# Designing a nanobody against bleomycin resistance protein

Target, bleomycin resistance protein: MDYQTVIPEFVVSNIEKSRHFYCDLLGFSVEYERPEEKFLFLSLEDCQLMLEEGSAEELAQLTYPFGRGVNISFGIEDVPQLHQKLLEADYPIHRPLTKREFRVGDSFIYPHEFAILDPDGYFLRFSE

Starting nanobody, numbered sequentially along the chain: EVQLVESGGGLVQAGGSLRLSCVASGIIIELYIMAWYRQPPGNERDWVATIDREGTEYADSVKGRFTVSRDNAKNTLYLQMNSLEPEDTATYYCWDQHNMIWGQGTLVTVSS

Folding the sequences together gives this model.
């Protein structure tokens, strides 16, 4: 497994709830884990994400939603397919699937994108 | 063990008002991200409003007309809907983000 140069880590309130969300619902794979630390290293295609359940002290200093001021954009190959999987699982879409317009220098790109929240309120975007 | 039960839906004329309730059990709604979604006939569920400890947020289509609130003593989430339009016709659901649970829904029909 090749590690990315930057790998985000989320503090989560319940590692098993997050495991279900990321792995069972979103299709992330567990690359490795440290169960005694309630830690998961996850991947989806080339995207990598670490999760660790917060200690009682850490969680006492946090309020929902977690990750205020930050969102994560995951680049994946088949955004409409993941969107459809979430609809079939009856999971709410926070920002609907749309074709976005982004200026890149003197031109534009038009990726499809949607957004959801994870169980702790982390804002997740999925784009092409 | 977590349950959300919506009520307050019904038939209302355009320009009217309704208040929806979502009674929660098995959680303390004050501590969580709670939301309202709606599903118009033949369509997908659309986000309506969210309330958490930091405040409230609304979809553009309802901003200024709808107000989400909660009564922590009754463990109840509310959606006050004013100036209703036929386009607001939908089944309204409450959602518990943390436990990933829907209520059963309550139907709102707005007639002209």
């Amino acid at each position: 497994m090749d590690y990315q140069t930057v790998i985000p880590e989320f503090v989560v309130s319940n590692i098993e709830k997050s495991r279900h969300f990321y792995c069972d619902l979103l299709g992330f794979s567990v690359e490795y884990e440290r169960p005694e630390e309630k830690f998961l290293f996850l991947s989806l295609e080339d995207c990598q994400l670490m999760l660790e359940e917060g200690s009682a002290e850490e969680l006492a200093q946090l309020t929902y939603p977690f990750g205020r001021g930050v969102n994560i954009s995951f680049g994946i190959e088949d955004v409409p397919q993941l969107h459809q999987k979430l609809l079939e699982a009856d999971y709410p879409i926070h920002r609907p699937l749309t074709k976005r317009e982004f200026r890149v220098g003197d031109s534009f790109i038009y990726p499809h994108e949607f957004a959801i929240l994870d169980p702790d309120g982390y804002f997740l975007r999925f784009s092409e | 063990e977590v349950q959300l039960v919506e009520s307050g839906g019904g038939l209302v004329q355009a320009g009217g008002s309704l208040r929806l309730s979502c009674v929660a059990s098995g959680i303390i709604i004050e501590l969580y991200i709670m939301a309202w979604y709606r599903q118009p006939p033949g369509n997908e569920r659309d986000w309506v409003a969210t309330i958490d400890r930091e405040g409230t947020e609304y979809a553009d289509s309802v901003k200024g007309r709808f107000t989400v609130s909660r009564d922590n003593a009754k463990n109840t989430l509310y959606l006050q809907m004013n100036s209703l339009e036929p386009e607001d016709t939908a089944t309204y659901y409450c959602w518990d983000q943390h436990n990933m649970i829907w209520g059963q829904g309550t139907l709102v029909t707005v007639s002209s």

Every structure and binding outcome here comes from computation rather than experiment.

## The CDR loops and the target surface

Problem: If I introduce D52Y+W95F+M100Q into the binder, does predicted binding go down?

Solution: Yes, it drops sharply, and no reliable pose emerges. In the parent sequence, here the starting design, binder D52 rests on target P65, W95 on target Y91 and P92, and M100 on target K17, Y91 and P119. A smaller ring and a polar amide may cover these surfaces less well. The parent sequence stays unless a mutant beats it.

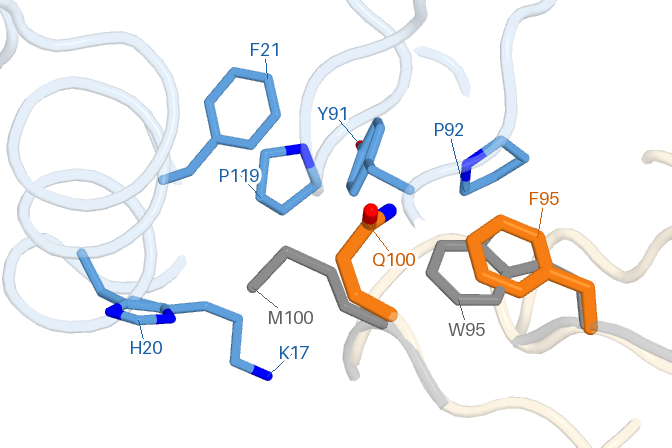
M100Q+W95F overlaid on the parent's pose near target K17, Y91, P92 and P119, with old side chains gray, new ones orange and target residues blue. Dashes in these pictures mark polar contacts in a single prediction; only those that persist from model to model count as bonds in the text.

Problem: If the binder carried I33G+N99R, would its modelled binding get stronger?

Solution: No, it would weaken greatly, leaving the pose uncertain. Binder I33 lies against target Y64 and P65, and binder N99 hydrogen-bonds to target K17. Glycine removes a packing side chain, while arginine may repel the lysine.

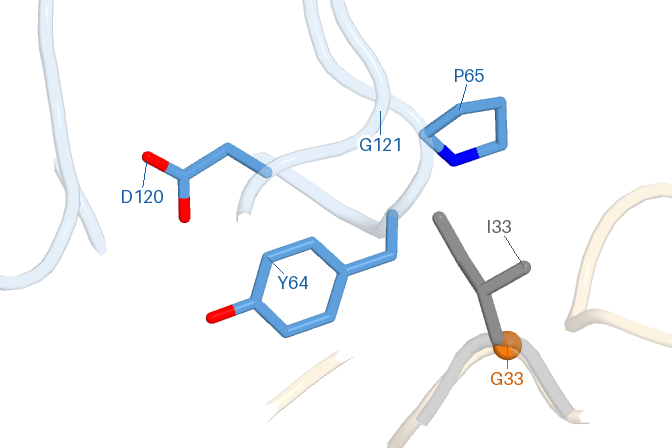
I33G overlaid on the parent's pose beside target Y64 and P65.

Problem: Does E57V+M100F help or harm the binder's predicted binding?

Solution: It harms it badly, and the mutant cannot be placed with confidence. Binder E57 only grazes target H94 and R95, so the likelier cause is a rigid ring replacing flexible M100 among target K17, Y91 and P119.

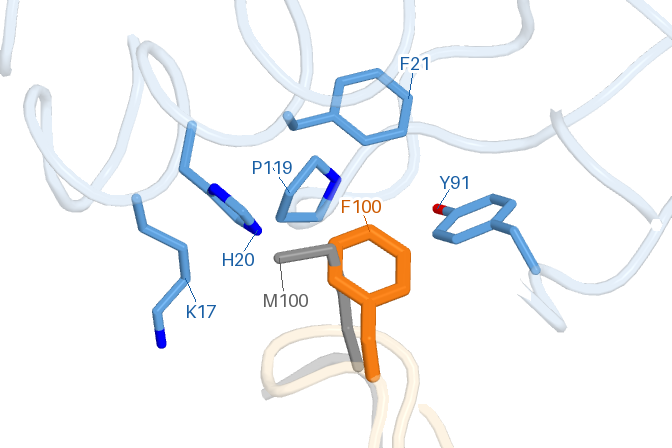
M100F overlaid on the parent's pose among target K17, Y91 and P119.

## CDR1 and target Y64

Problem: Is L31I+Y32L expected to enhance or reduce affinity?

Solution: It is expected to do neither, so the parent sequence stays. Binder residue 31 still brushes target Y64, and L32 leans on that ring as Y32 did. Position 32 apparently does not need an aromatic side chain.

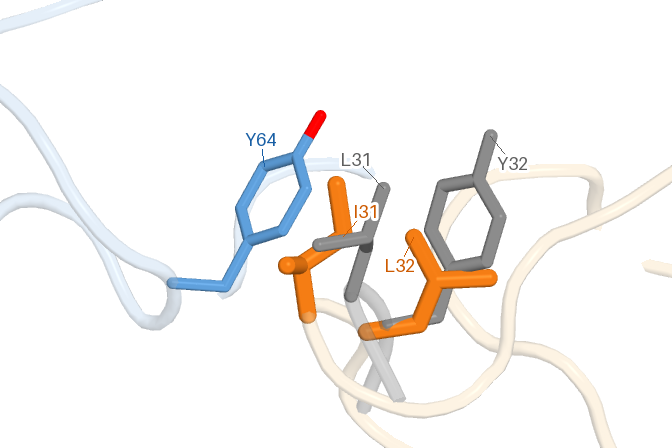
Y32L+L31I beside target Y64.

Problem: Would L31H+I33P strengthen the binder's modelled grip?

Solution: No, it weakens the grip. Binder H31 makes no lasting contact, and P33 keeps target Y64 but loses P65. Binder Q97 shifts its packing from target L117 to Y64, and binder W102 gains packing against target D90. Meanwhile, binder W47 leaves target H94 and binder H98 loses its backbone hydrogen bond to target K17, suggesting that CDR1 changes can unsettle distant contacts.

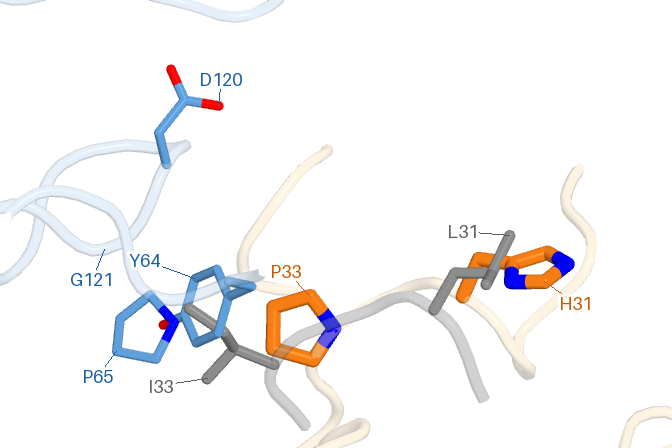
I33P+L31H beside target Y64 and P65.

Problem: If I introduce I33P+R53M+W95M, does computed binding go down?

Solution: Yes, it drops steeply, with no dependable pose. Binder R53 only skims target T63 and Y64, but I33 and W95 supply real packing. Removing the broad tryptophan ring from target Y91 and P92 may compound any cost of the proline.

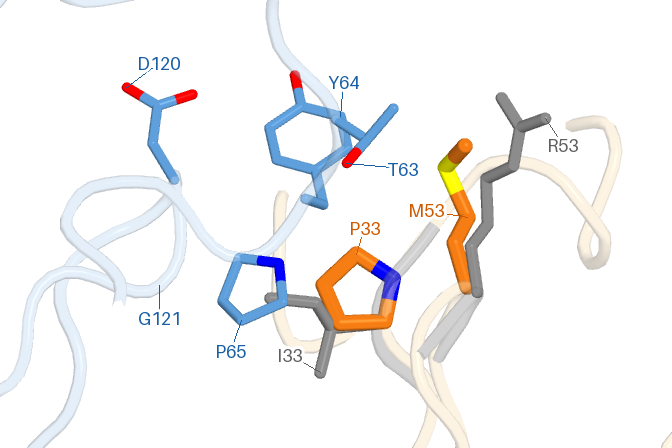
I33P+R53M overlaid on the parent's pose near target T63, Y64 and P65.

## Around target K17, Y64 and R68

Problem: If the binder carried Y32F+E57N+N99Y, would its predicted binding get stronger?

Solution: No, it would be far weaker, and its placement is unresolved. Phenylalanine retains the ring that binder Y32 sets against target Y64, and binder E57 is peripheral. Suspicion therefore falls on bulky tyrosine replacing N99, a hydrogen-bond partner of target K17.

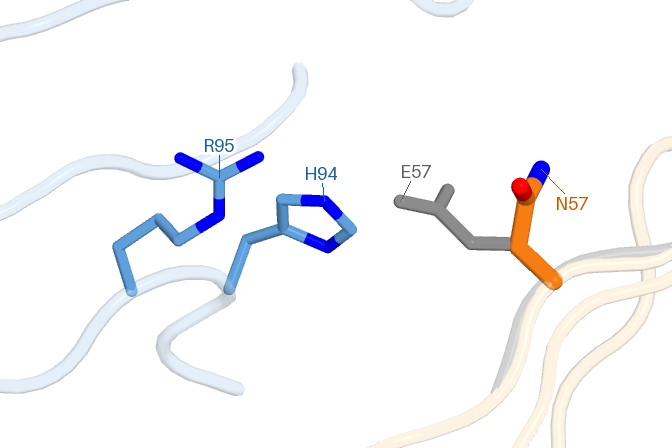
E57N overlaid on the parent's pose beside target H94 and R95.

Problem: Does H98I+N99Q help or harm modelled binding?

Solution: It harms it severely, and no convincing complex forms. Binder H98 hydrogen-bonds to target K17 and Y64 and rests against the latter. Isoleucine's side chain cannot hydrogen-bond, and glutamine at 99 may overreach target K17.

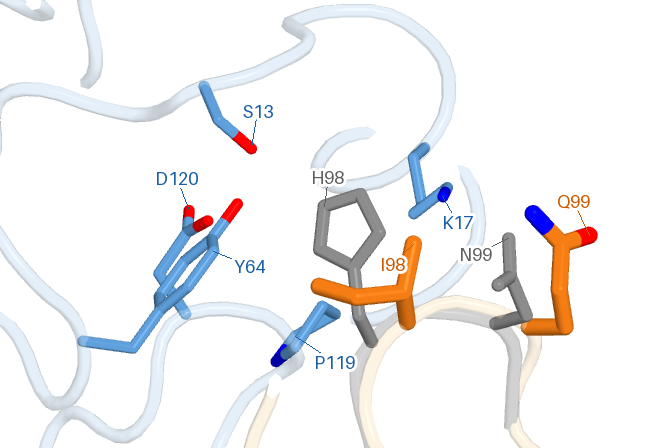
H98I+N99Q overlaid on the parent's pose near target K17, Y64 and P119.

Problem: Is R53Y+H98L expected to enhance or reduce affinity?

Solution: It is expected to reduce it. Binder Y53 gains packing against target T63, but L98 gives up the histidine's contacts with target K17 and Y64 and settles against target P119. Nonpolar contact seems a poor exchange for hydrogen bonding here.

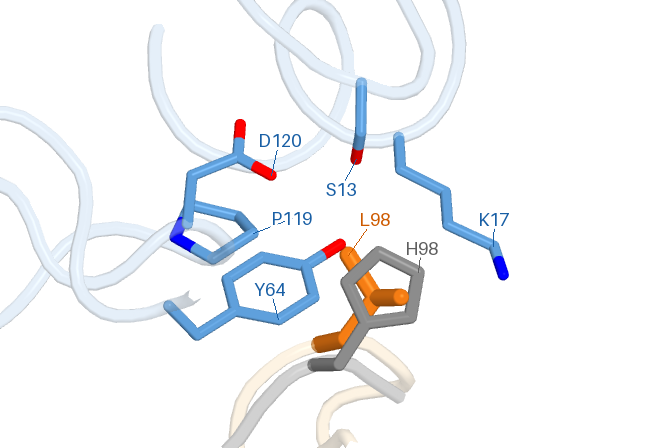
H98L among target K17, Y64 and P119.

Problem: Would D52E+E54G strengthen the predicted grip?

Solution: No, it weakens the grip greatly, and the pose is in doubt. Binder D52 touches target P65, while binder E54 lies along target R68 and forms a salt bridge with it. Glycine removes that charge and loosens the loop, which may outweigh anything the longer acid at 52 offers.

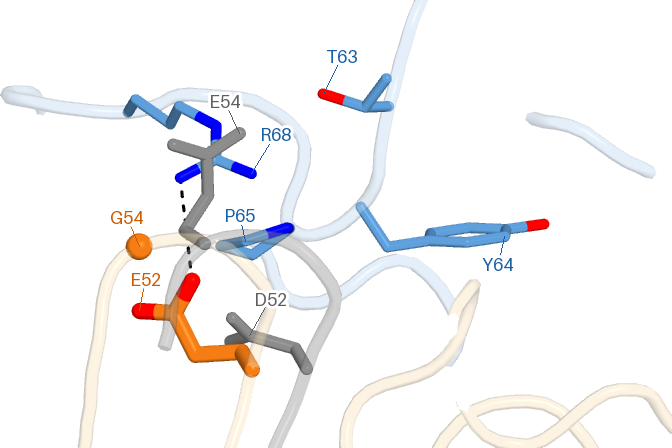
D52E+E54G near target P65 and R68.

Problem: If I introduce Y32I+M100K, does modelled binding go down?

Solution: Yes, it falls a long way, with no trustworthy pose. Lysine puts a positive charge where binder M100 nestles against target K17, Y91 and P119, probably an unfavorable setting. Branched isoleucine at 32 may also fit target Y64 poorly.

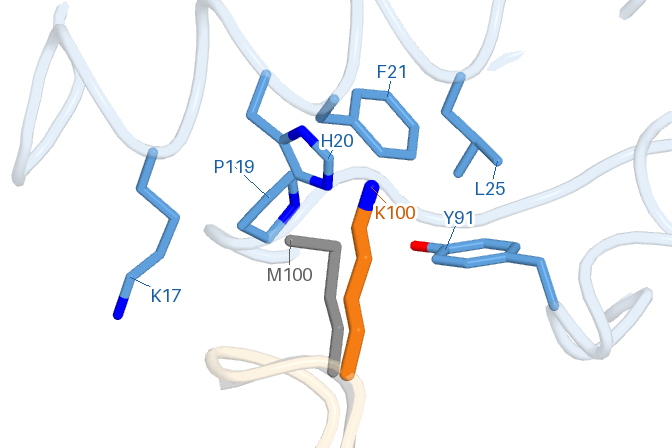
M100K overlaid on the parent's pose among target K17, F21, Y91 and P119.

Problem: If the binder carried L31G+H98N, would its computed binding get stronger?

Solution: Yes, it would, and this mutant becomes the parent sequence. Binder N98 keeps the backbone hydrogen bond to target K17 and the packing against target Y64. It trades histidine's side-chain bonds to those residues for one to the backbone of target P119, which may suit a compact amide. Binder G31 grazes target Y64 as leucine did, so its share is unclear.

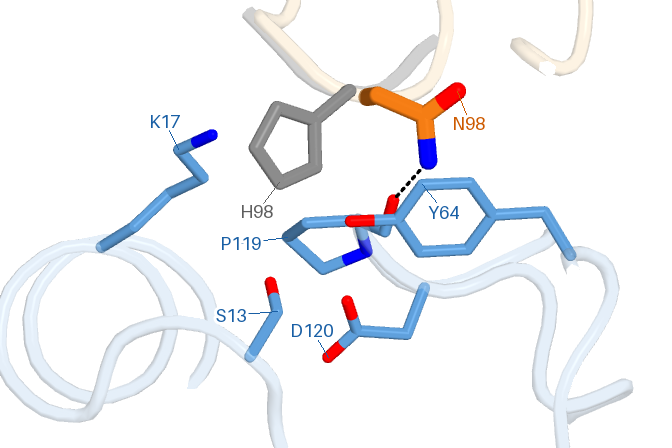
H98N among target K17, Y64 and P119.

## CDR3 and the patch from target K17 to P92

Problem: Does G31E+W95R help or harm predicted binding?

Solution: It harms it greatly, and the binder finds no clear placement. Binder residue 31 has little contact to lose, whereas W95 covers target Y91 and P92. Charged arginine is probably a poor match for those two rings.

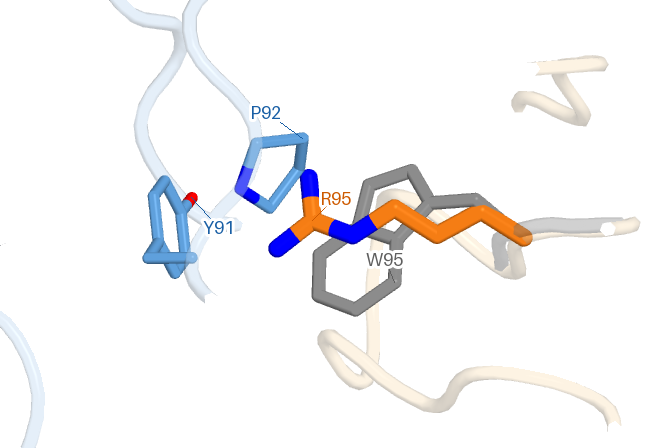
W95R overlaid on the parent's pose beside target Y91 and P92.

Problem: Is Y32T+N99F expected to enhance or reduce affinity?

Solution: It is expected to reduce it sharply, leaving the pose unsettled. Phenylalanine cannot reproduce the hydrogen bond from binder N99 to target K17, and threonine offers target Y64 less surface than tyrosine does. Either could contribute.

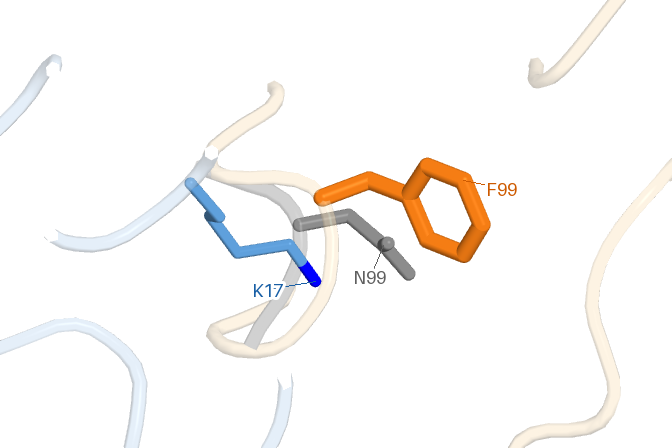
N99F overlaid on the parent's pose beside target K17.

Problem: Would R53K+W95F+N98T strengthen the modelled grip?

Solution: No, the grip is much weaker and the geometry unreliable. In this parent sequence, binder R53 rests on target T63. Lysine preserves its charge, so likelier causes are the smaller ring against target Y91 and P92, or threonine failing to reach the backbone of target P119.

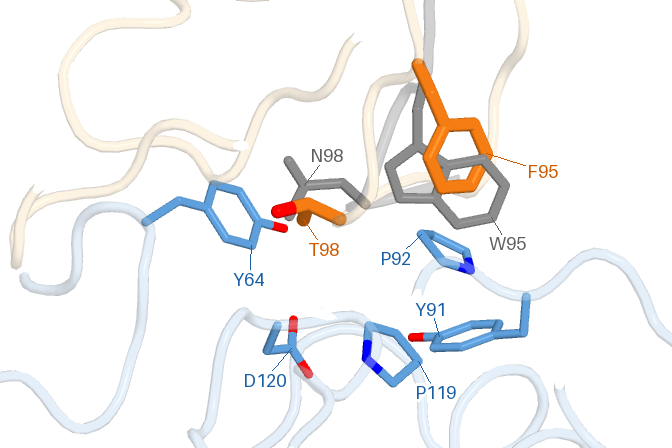
N98T+W95F near target Y64, Y91, P92 and P119.

## Target L117 and the loop from T63 to R68

Problem: If I introduce I33L+N99Y, does predicted binding go down?

Solution: Yes, it drops heavily, without a credible pose. Leucine keeps binder position 33 hydrophobic beside target Y64 and P65. Tyrosine is the more drastic substitution, again putting a ring in place of the small amide that bonds to target K17, and is the likelier cause.

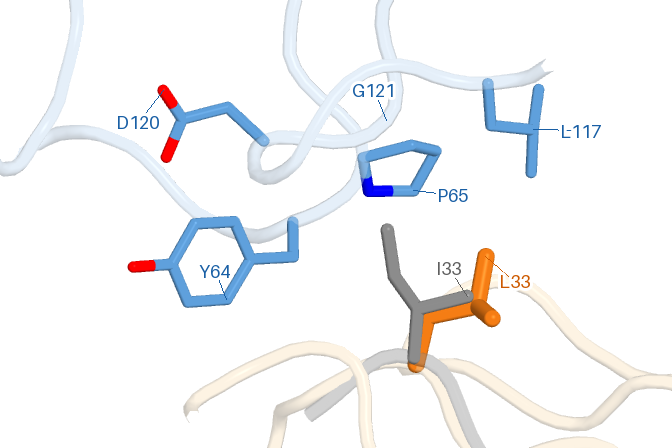
I33L overlaid on the parent's pose near target Y64, P65 and L117.

Problem: If the binder carried R53T+Q97Y, would its modelled binding get stronger?

Solution: Yes, it would, and both substitutions enter the parent sequence. Where R53 leaned on target T63, binder T53 hydrogen-bonds to target R68 and the backbone of target Y64. Binder Y97 gives up glutamine's hydrogen bonds to target Y91 and the backbone of target L117 and D118, and lies against target P92 as well as L117. Binder N99 loses its bond to target K17. The ring's hydrophobic fit, the new threonine bonds, or both may repay these losses.

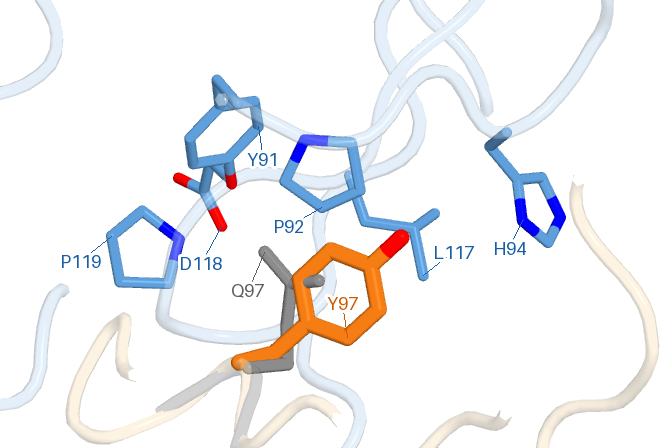
Q97Y among target Y91, P92, L117 and D118.

Problem: Does D52G+T53L+N98D help or harm computed binding?

Solution: It harms it greatly, and the binder shifts on the target. Binder G52 and L53 merely brush target Y64, losing the packing against target P65 and the threonine's hydrogen bonds. Binder D98 swaps its earlier contacts for packing and a salt bridge with target K17. Binder I33 moves from target P65 to D120, binder T50 and E57 meet target Y64 and P65, and binder Y32 and E44 leave target Y64 and L87. A new charge pair apparently cannot offset this disruption.

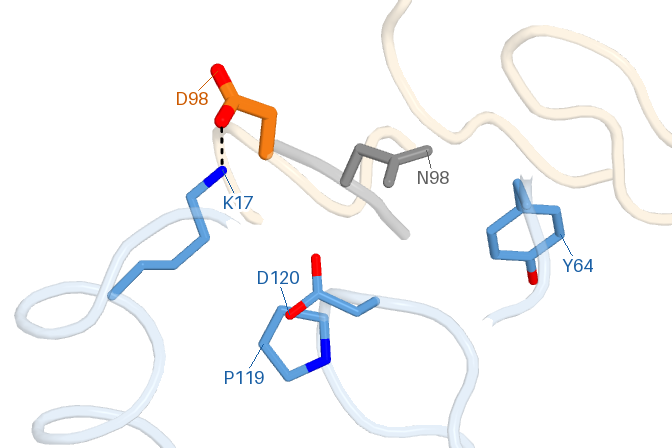
N98D among target K17, Y64 and P119.

Problem: Is I33L+D52E+N98H expected to enhance or reduce affinity?

Solution: It is expected to enhance it, and all three are carried forward. Binder E52 stays against target P65 and adds a salt bridge to target R68, plausibly through its longer reach. Binder L33 keeps target Y64 but loses P65, while the restored H98 makes the same contacts as N98.

Elsewhere, binder T53 gains a backbone-to-backbone hydrogen bond with target Y64, binder Y97 reaches target P119, and binder N99 regains target K17. Binder Y32 stops packing against target Y64, and target R68 loses its bond to binder T53 and its packing with binder E54. No single substitution can be credited.

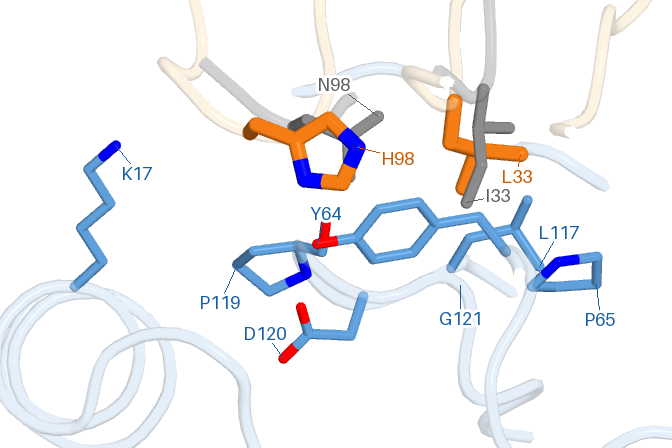
N98H+I33L near target K17, Y64, P65 and P119.

## The whole interface

The best design carries L31G+I33L+D52E+R53T+Q97Y. It is predicted to bind far better than the starting nanobody, with a confidently modelled interface.

Final nanobody: EVQLVESGGGLVQAGGSLRLSCVASGIIIEGYLMAWYRQPPGNERDWVATIETEGTEYADSVKGRFTVSRDNAKNTLYLQMNSLEPEDTATYYCWDYHNMIWGQGTLVTVSS

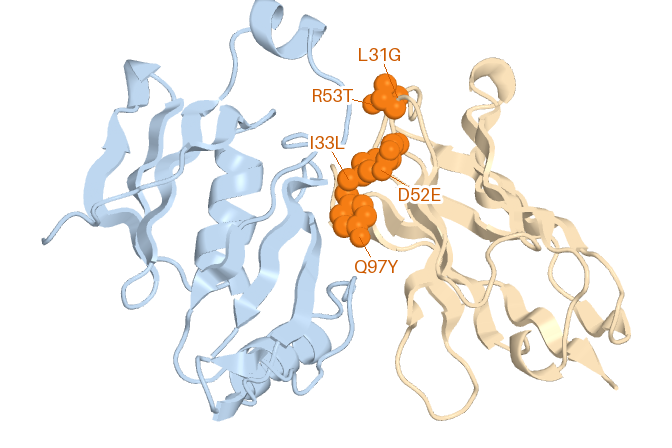
The final complex, with the target pale blue, the binder pale orange and side chains that differ from the start as orange spheres.

Every mutant combines substitutions, so preferences at single positions are inferences. In CDR3, the predictions favor broad hydrophobic cover: binder W95 on target Y91 and P92, binder Y97 on target L117 and P119, and flexible M100 on target F21 and Y91. Beside these, they favor histidine or asparagine at 98, linking target K17, Y64 and P119, and a small amide at 99 facing target K17.

Along the target's T63 to R68 loop, they favor leucine or isoleucine at binder position 33, glutamate at 52 to reach target R68, and a small polar threonine at 53. Positions 31 and 32 look more tolerant. The unchanged framework completes the interface, with binder Y37 and W102 on target P92, binder R45 paired with target D90, binder E44 on target L87 and binder W47 on target H94.

The predictions disfavor mutants that replace W95, N99 or M100, put glycine or proline at 33, or strip the acid at 52 or 54 down to glycine. They also disfavor those with an aliphatic side chain, threonine or aspartate at 98.